Nanobody design against an Acetobacterium MpsC domain protein

The target is the Na+-translocating membrane potential-generating system MpsC domain-containing protein from Acetobacterium.

Target sequence: MFTSDEKKRLLKTIADLLKEYRGAGPKSHYIKYCEQEIHIVVSGTLSPVEKYLVQTFGQEYIDAVYKFYYLTVEQAIQKMDQVFDGKHQMKLLEWEPDFLNDRVVYRIKHK

Starting nanobody, numbered sequentially along the chain: EVQLVESGGGVVQPGGSLRLSCVASRIGYVLLLAAWYRQTPGNQRDWLATINIGGDAEYADSVKGRFTVSRDNAKNTVYLQMNSLRPEDTALYYCRDGLLQYWGQGTLVTVSS

All structures and effects on binding described here are computed predictions, and none has been measured.

1. The first mutant changes the nanobody at A35F in CDR1 and Y102R in CDR3. The starting design, our initial template, cannot be placed reliably on the target, so neither old residue has assignable contacts. The pair is predicted to be damaging. The mutant has no dependable pose either, which leaves no structural explanation, and both changes are dropped.

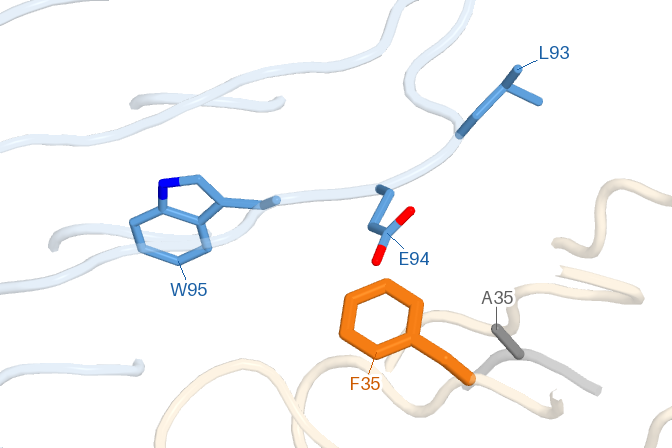
The A35F change near target L93, E94 and W95, with the old side chain gray, the new one orange and target residues blue. The close-ups each come from a single predicted structure, whose polar contacts are dashed; only those that persist from model to model count as bonds in the text.

2. Y29R and V30E put opposite charges side by side in CDR1, again replacing residues with no defined partners. This is predicted to be tolerated, with no real gain or loss. Binder R29 forms a salt bridge with target D63 and lies against Y66, while binder E30 pairs with target K67 and makes a backbone hydrogen bond to Y66. The charges complement this helix, yet bring no overall benefit, so the template stays.

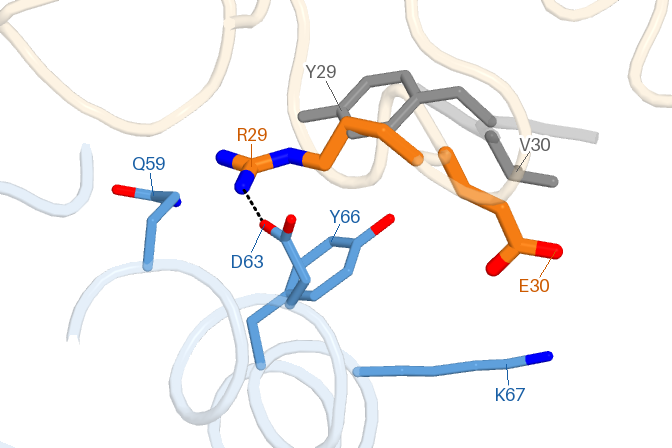
Y29R and V30E beside target Q59, D63, Y66 and K67.

3. L32Y replaces a CDR1 leucine whose contacts are likewise undefined. The change is predicted to be advantageous. The tyrosine rests against Y66, K67 and Y70 on the target helix, where a broad ring probably suits the aromatic side chains and the aliphatic stem of the lysine. This mutant becomes the template.

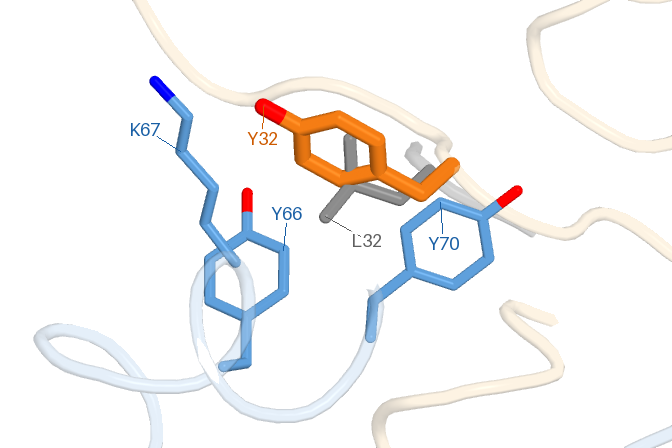
L32Y with target Y66, K67 and Y70.

4. In CDR3, G98R and L99V come together. Binder G98 shares a main-chain hydrogen bond with target W95, and binder L99 leans on target Y70 and W95. The combination is predicted to be severely damaging. No reliable pose remains; arginine may be too bulky for so close a backbone approach, or the branched valine may fit poorly, but this mutant cannot separate the two. Neither is kept.

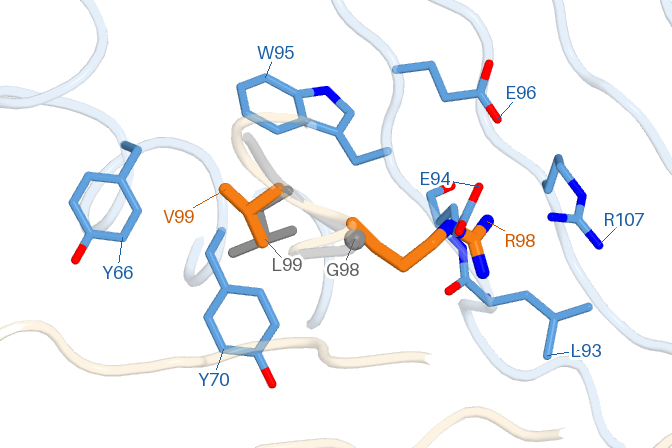
G98R and L99V laid onto the earlier design's pose, near target Y66, Y70, E94, W95 and E96.

5. L99G removes the leucine that touches target Y70 and W95, while Y102H replaces a tyrosine hydrogen-bonded to target Q59 and D63. Together they are predicted to be advantageous, and both enter the template. G99 makes a backbone hydrogen bond to target Y66, and H102 has no lasting partner. Binder L33 now meets target Y70 and binder W47 meets target R107, while binder Y29, V30 and I53 lose contacts with the helix. The nanobody seems to settle differently, though neither change can take the credit alone.

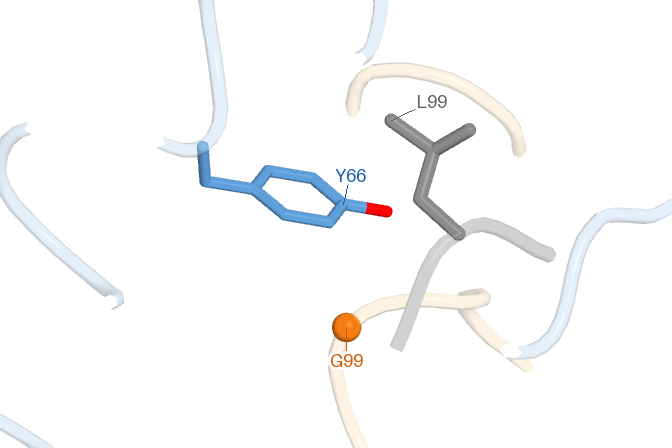
L99G near target Y66, with the old binder laid onto the new pose.

6. G98S adds a small side chain to a glycine that now only grazes target Y66, W95, E96 and P97. Serine is predicted to be tolerated, leaving the design about level. It brushes the same residues and E94, while binder R96 loses its salt bridge to target E96. There appears to be room for serine but little for it to do, and the template keeps glycine.

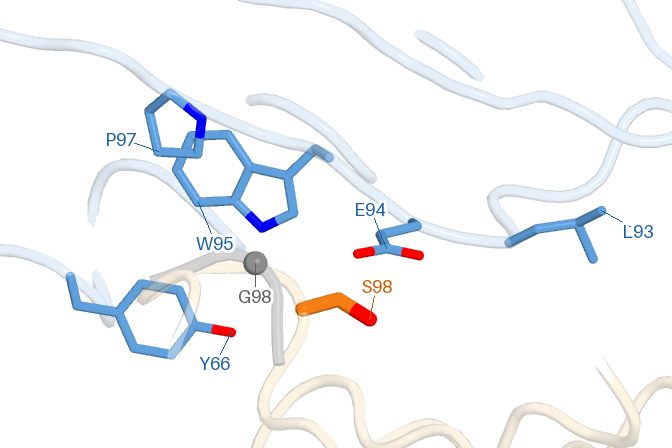
G98S among target Y66, L93, E94, W95 and P97.

7. Y32W enlarges the ring lying on target Y66, K67 and Y70, and R96Y replaces a CDR3 arginine salt-bridged to target E94 and E96. This mutant is predicted to be highly damaging and is discarded. It can no longer be placed with confidence. Removing a positive charge opposite the acidic strand is a plausible cause, as is crowding by tryptophan, and either or both may be responsible.

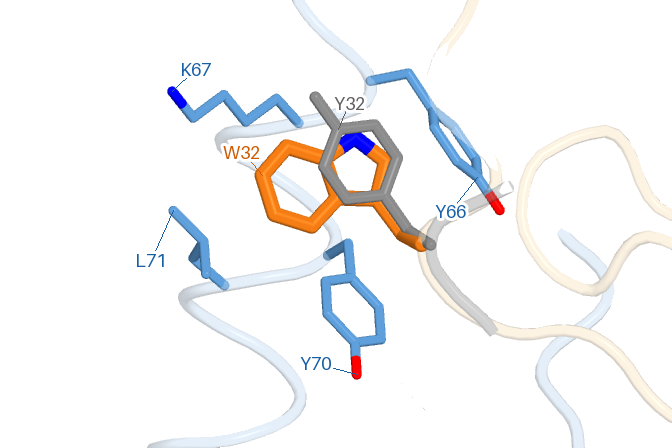
Y32W laid onto the earlier design's pose, beside target Y66, K67, Y70 and L71.

8. L33Y alters a CDR1 leucine that touches both the target helix, at Y70, and the strand, at L92 and E94. The substitution is predicted to be severely damaging. The pose becomes uncertain, suggesting that the space between helix and strand accepts leucine but not a longer, rigid ring with a polar tip. Leucine stays.

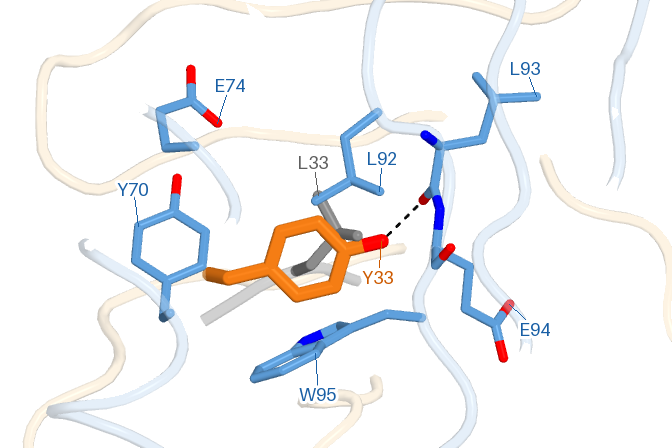
L33Y with target Y70, E74 and L92 through W95.

9. Q101K replaces a CDR3 glutamine that makes only glancing contact with target P97 and D98. Lysine is predicted to be strongly advantageous, and the template takes it. It has no persistent partner itself. Elsewhere, binder N52 gains a hydrogen bond to target E74, while binder W47 and G99 lose their respective interactions with target R107 and Y66. Direct contacts do not explain so large a gain; longer-range attraction to the acidic target residues E96 and D98 may contribute.

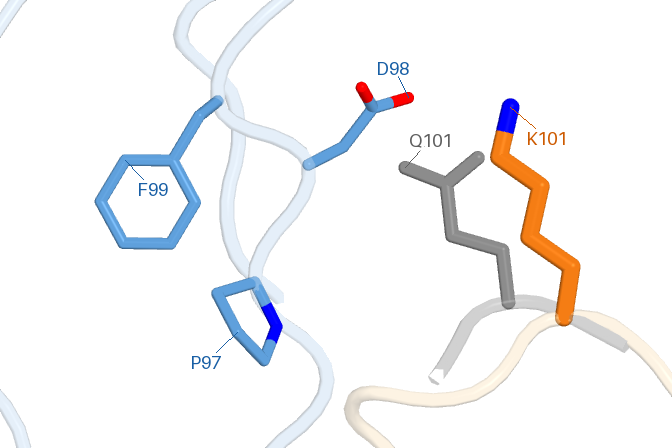
Q101K near target P97, D98 and F99.

10. G98T puts threonine where the template's glycine skims the target strand from E94 to P97. This is predicted to be very damaging. Threonine presses against target E94 and W95, and binder W47 returns to target R107, but binder N52 loses its bond to target E74. Since serine is tolerated in an earlier template, the extra methyl group may be enough to push the nanobody out of position. Glycine is retained.

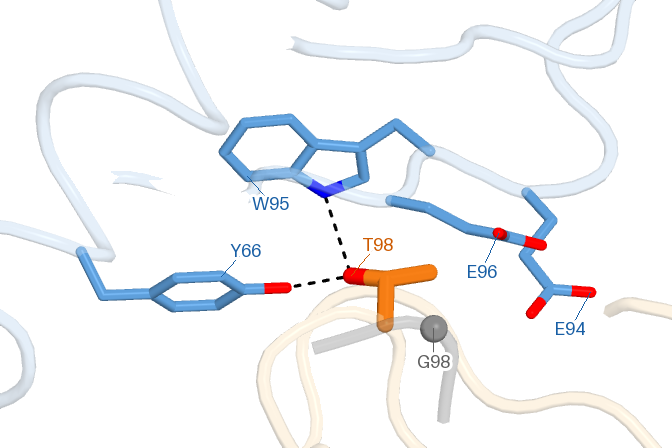
G98T beside target Y66, E94, W95 and E96.

11. Y29S trims a CDR1 tyrosine that has no consistent contact with the target. The change is predicted to be damaging and is not kept. Serine finds no partner either, so the contacts offer no explanation. The larger side chain may help to shape the loop that carries binder Y32 and L33.

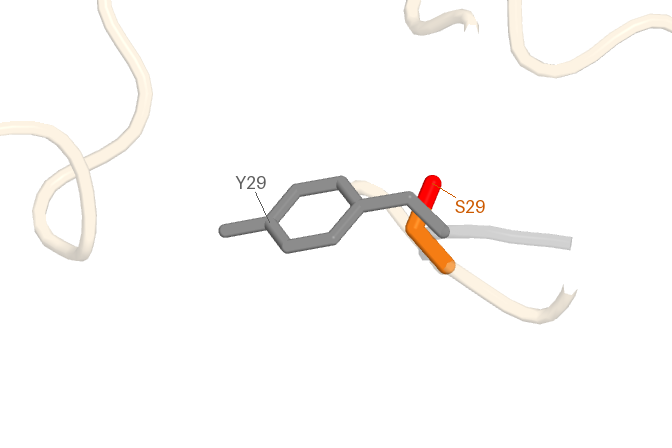
Y29S, with no target residue close enough to be drawn.

12. H102Y restores the original tyrosine in place of a histidine with no stable target contact. In this template the reversion is predicted to be strongly damaging. Tyrosine does not recover its earlier bonds to target Q59 and D63. Binder W47 and E58 settle against target R107 and K109 respectively, and binder N52 lets go of target E74. Position 102 thus seems to act indirectly, perhaps through the way CDR3 seats the nanobody. Histidine stays.

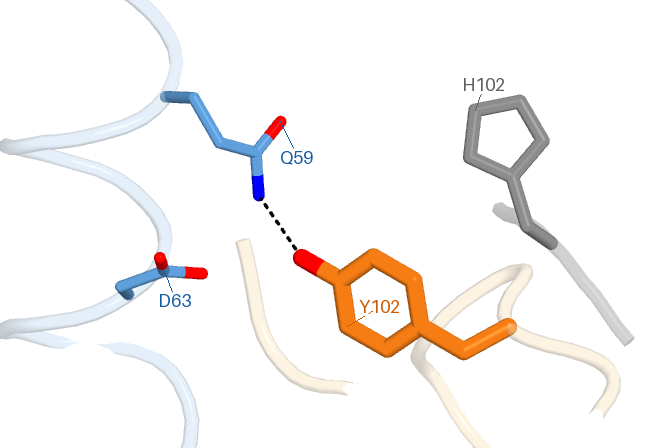
H102Y near target Q59 and D63, with the old binder laid onto the new pose.

13. Y32L returns leucine to the site on target Y66, K67 and Y70, while N52D changes the CDR2 asparagine bonded to target E74. The two are predicted to be severely damaging, and neither is carried forward. Leucine touches the same helix residues and binder G99 regains its backbone bond to target Y66, but D52 sets a negative charge beside target E74. Repulsion is a likely contributor, and losing the ring probably costs something too, given mutant 3.

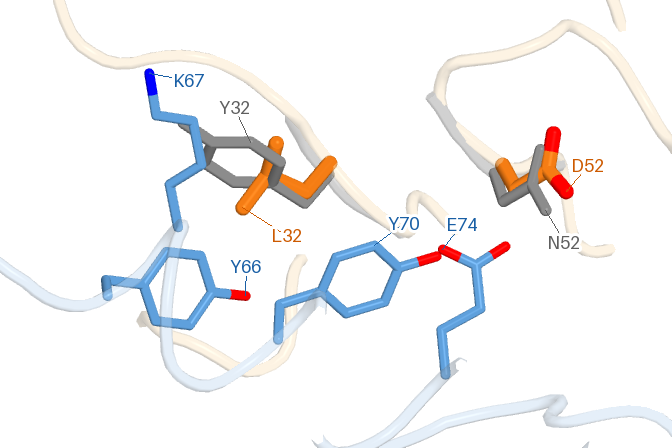
Y32L and N52D with target Y66, K67, Y70 and E74.

14. G99V adds a branched side chain where glycine lightly touches target Y66, W95 and P97. Valine is predicted to be highly damaging, so glycine remains. As in mutant 4, which also has V99, no trustworthy pose emerges. The larger leucine does permit a pose in mutant 3, so the difficulty may be branching next to the backbone more than size alone.

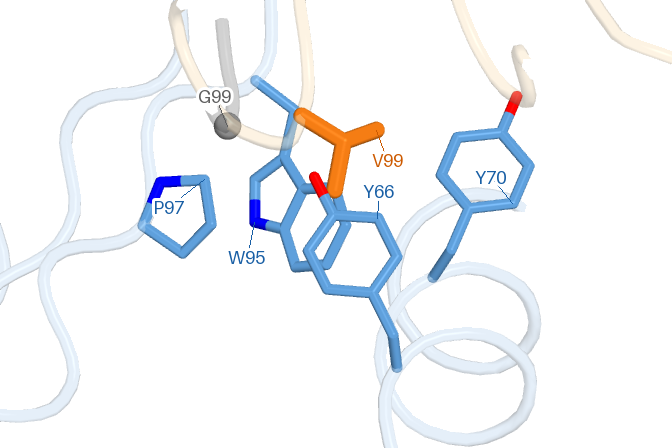
G99V laid onto the earlier design's pose, near target Y66, Y70, W95 and P97.

15. Y32T exchanges the ring on target Y66, K67 and Y70 for a short polar side chain. The exchange is predicted to be very damaging. Threonine keeps those neighbours and hydrogen-bonds to target Y66, as do binder D97 and the backbone of binder G98. Binder I53 reaches target Y70, but binder N52 loses target E74. The added contacts apparently cannot replace the broad aromatic surface and the seating it supports, and the template keeps tyrosine.

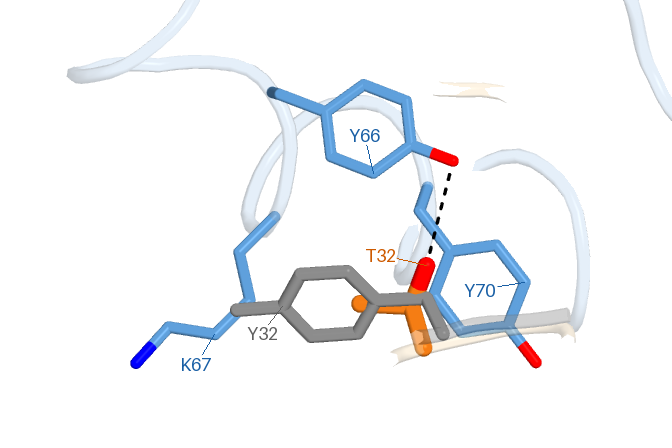
Y32T against target Y66, K67 and Y70.

16. T50S removes a methyl group from a CDR2 threonine that lies against target L93 and hydrogen-bonds to its backbone. Serine is predicted to be damaging. It preserves both interactions, and binder L33 also comes to touch target L93, so the contacts do not account for the loss. Threonine may hold its hydroxyl more firmly in place, and it is retained.

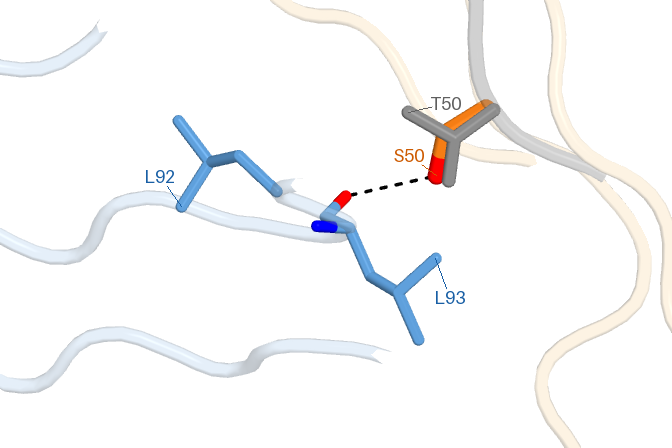
T50S beside target L92 and L93.

The best design overall is mutant 9, which carries L32Y, L99G, Q101K and Y102H. Together these changes are predicted to be strongly advantageous relative to the start, although confidence in the modelled interface is only moderate.

Final sequence: EVQLVESGGGVVQPGGSLRLSCVASRIGYVLYLAAWYRQTPGNQRDWLATINIGGDAEYADSVKGRFTVSRDNAKNTVYLQMNSLRPEDTALYYCRDGGLKHWGQGTLVTVSS

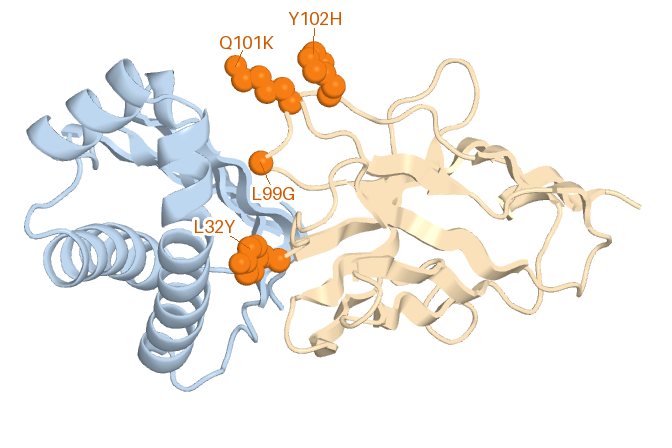
The whole final complex, with the target pale blue, the binder pale orange and side chains that differ from the start as orange spheres.

On the target helix, the predictions favor a binder with tyrosine at 32 to cover target Y66, K67 and Y70, and leucine at 33 to span the gap to the strand. Binder N52 offers a neutral hydrogen-bonding partner to target E74, a bond missing from several of the poorest mutants. Along the strand, they favor threonine at 50 against target L93 and, less certainly, arginine at 96 opposite target E94.

Other modelled contacts are untested by any change. Binder R26 pairs with target D63, binder Y37 bonds to target E94 and R107, and binder W47 covers target L93. Binder E58 lies on target K91 and L93 and pairs with K109, which also bonds to the backbone of binder Y59.

In CDR3, the predictions favor glycine or perhaps serine at 98, glycine at 99, lysine at 101 and histidine at 102. The latter two, like tyrosine at 29 in CDR1, matter without holding the target directly. The things to avoid in the binder are β-branched residues at 98 and 99, tyrosine at 33, a smaller nonaromatic residue at 32, and probably a negative charge facing target E74.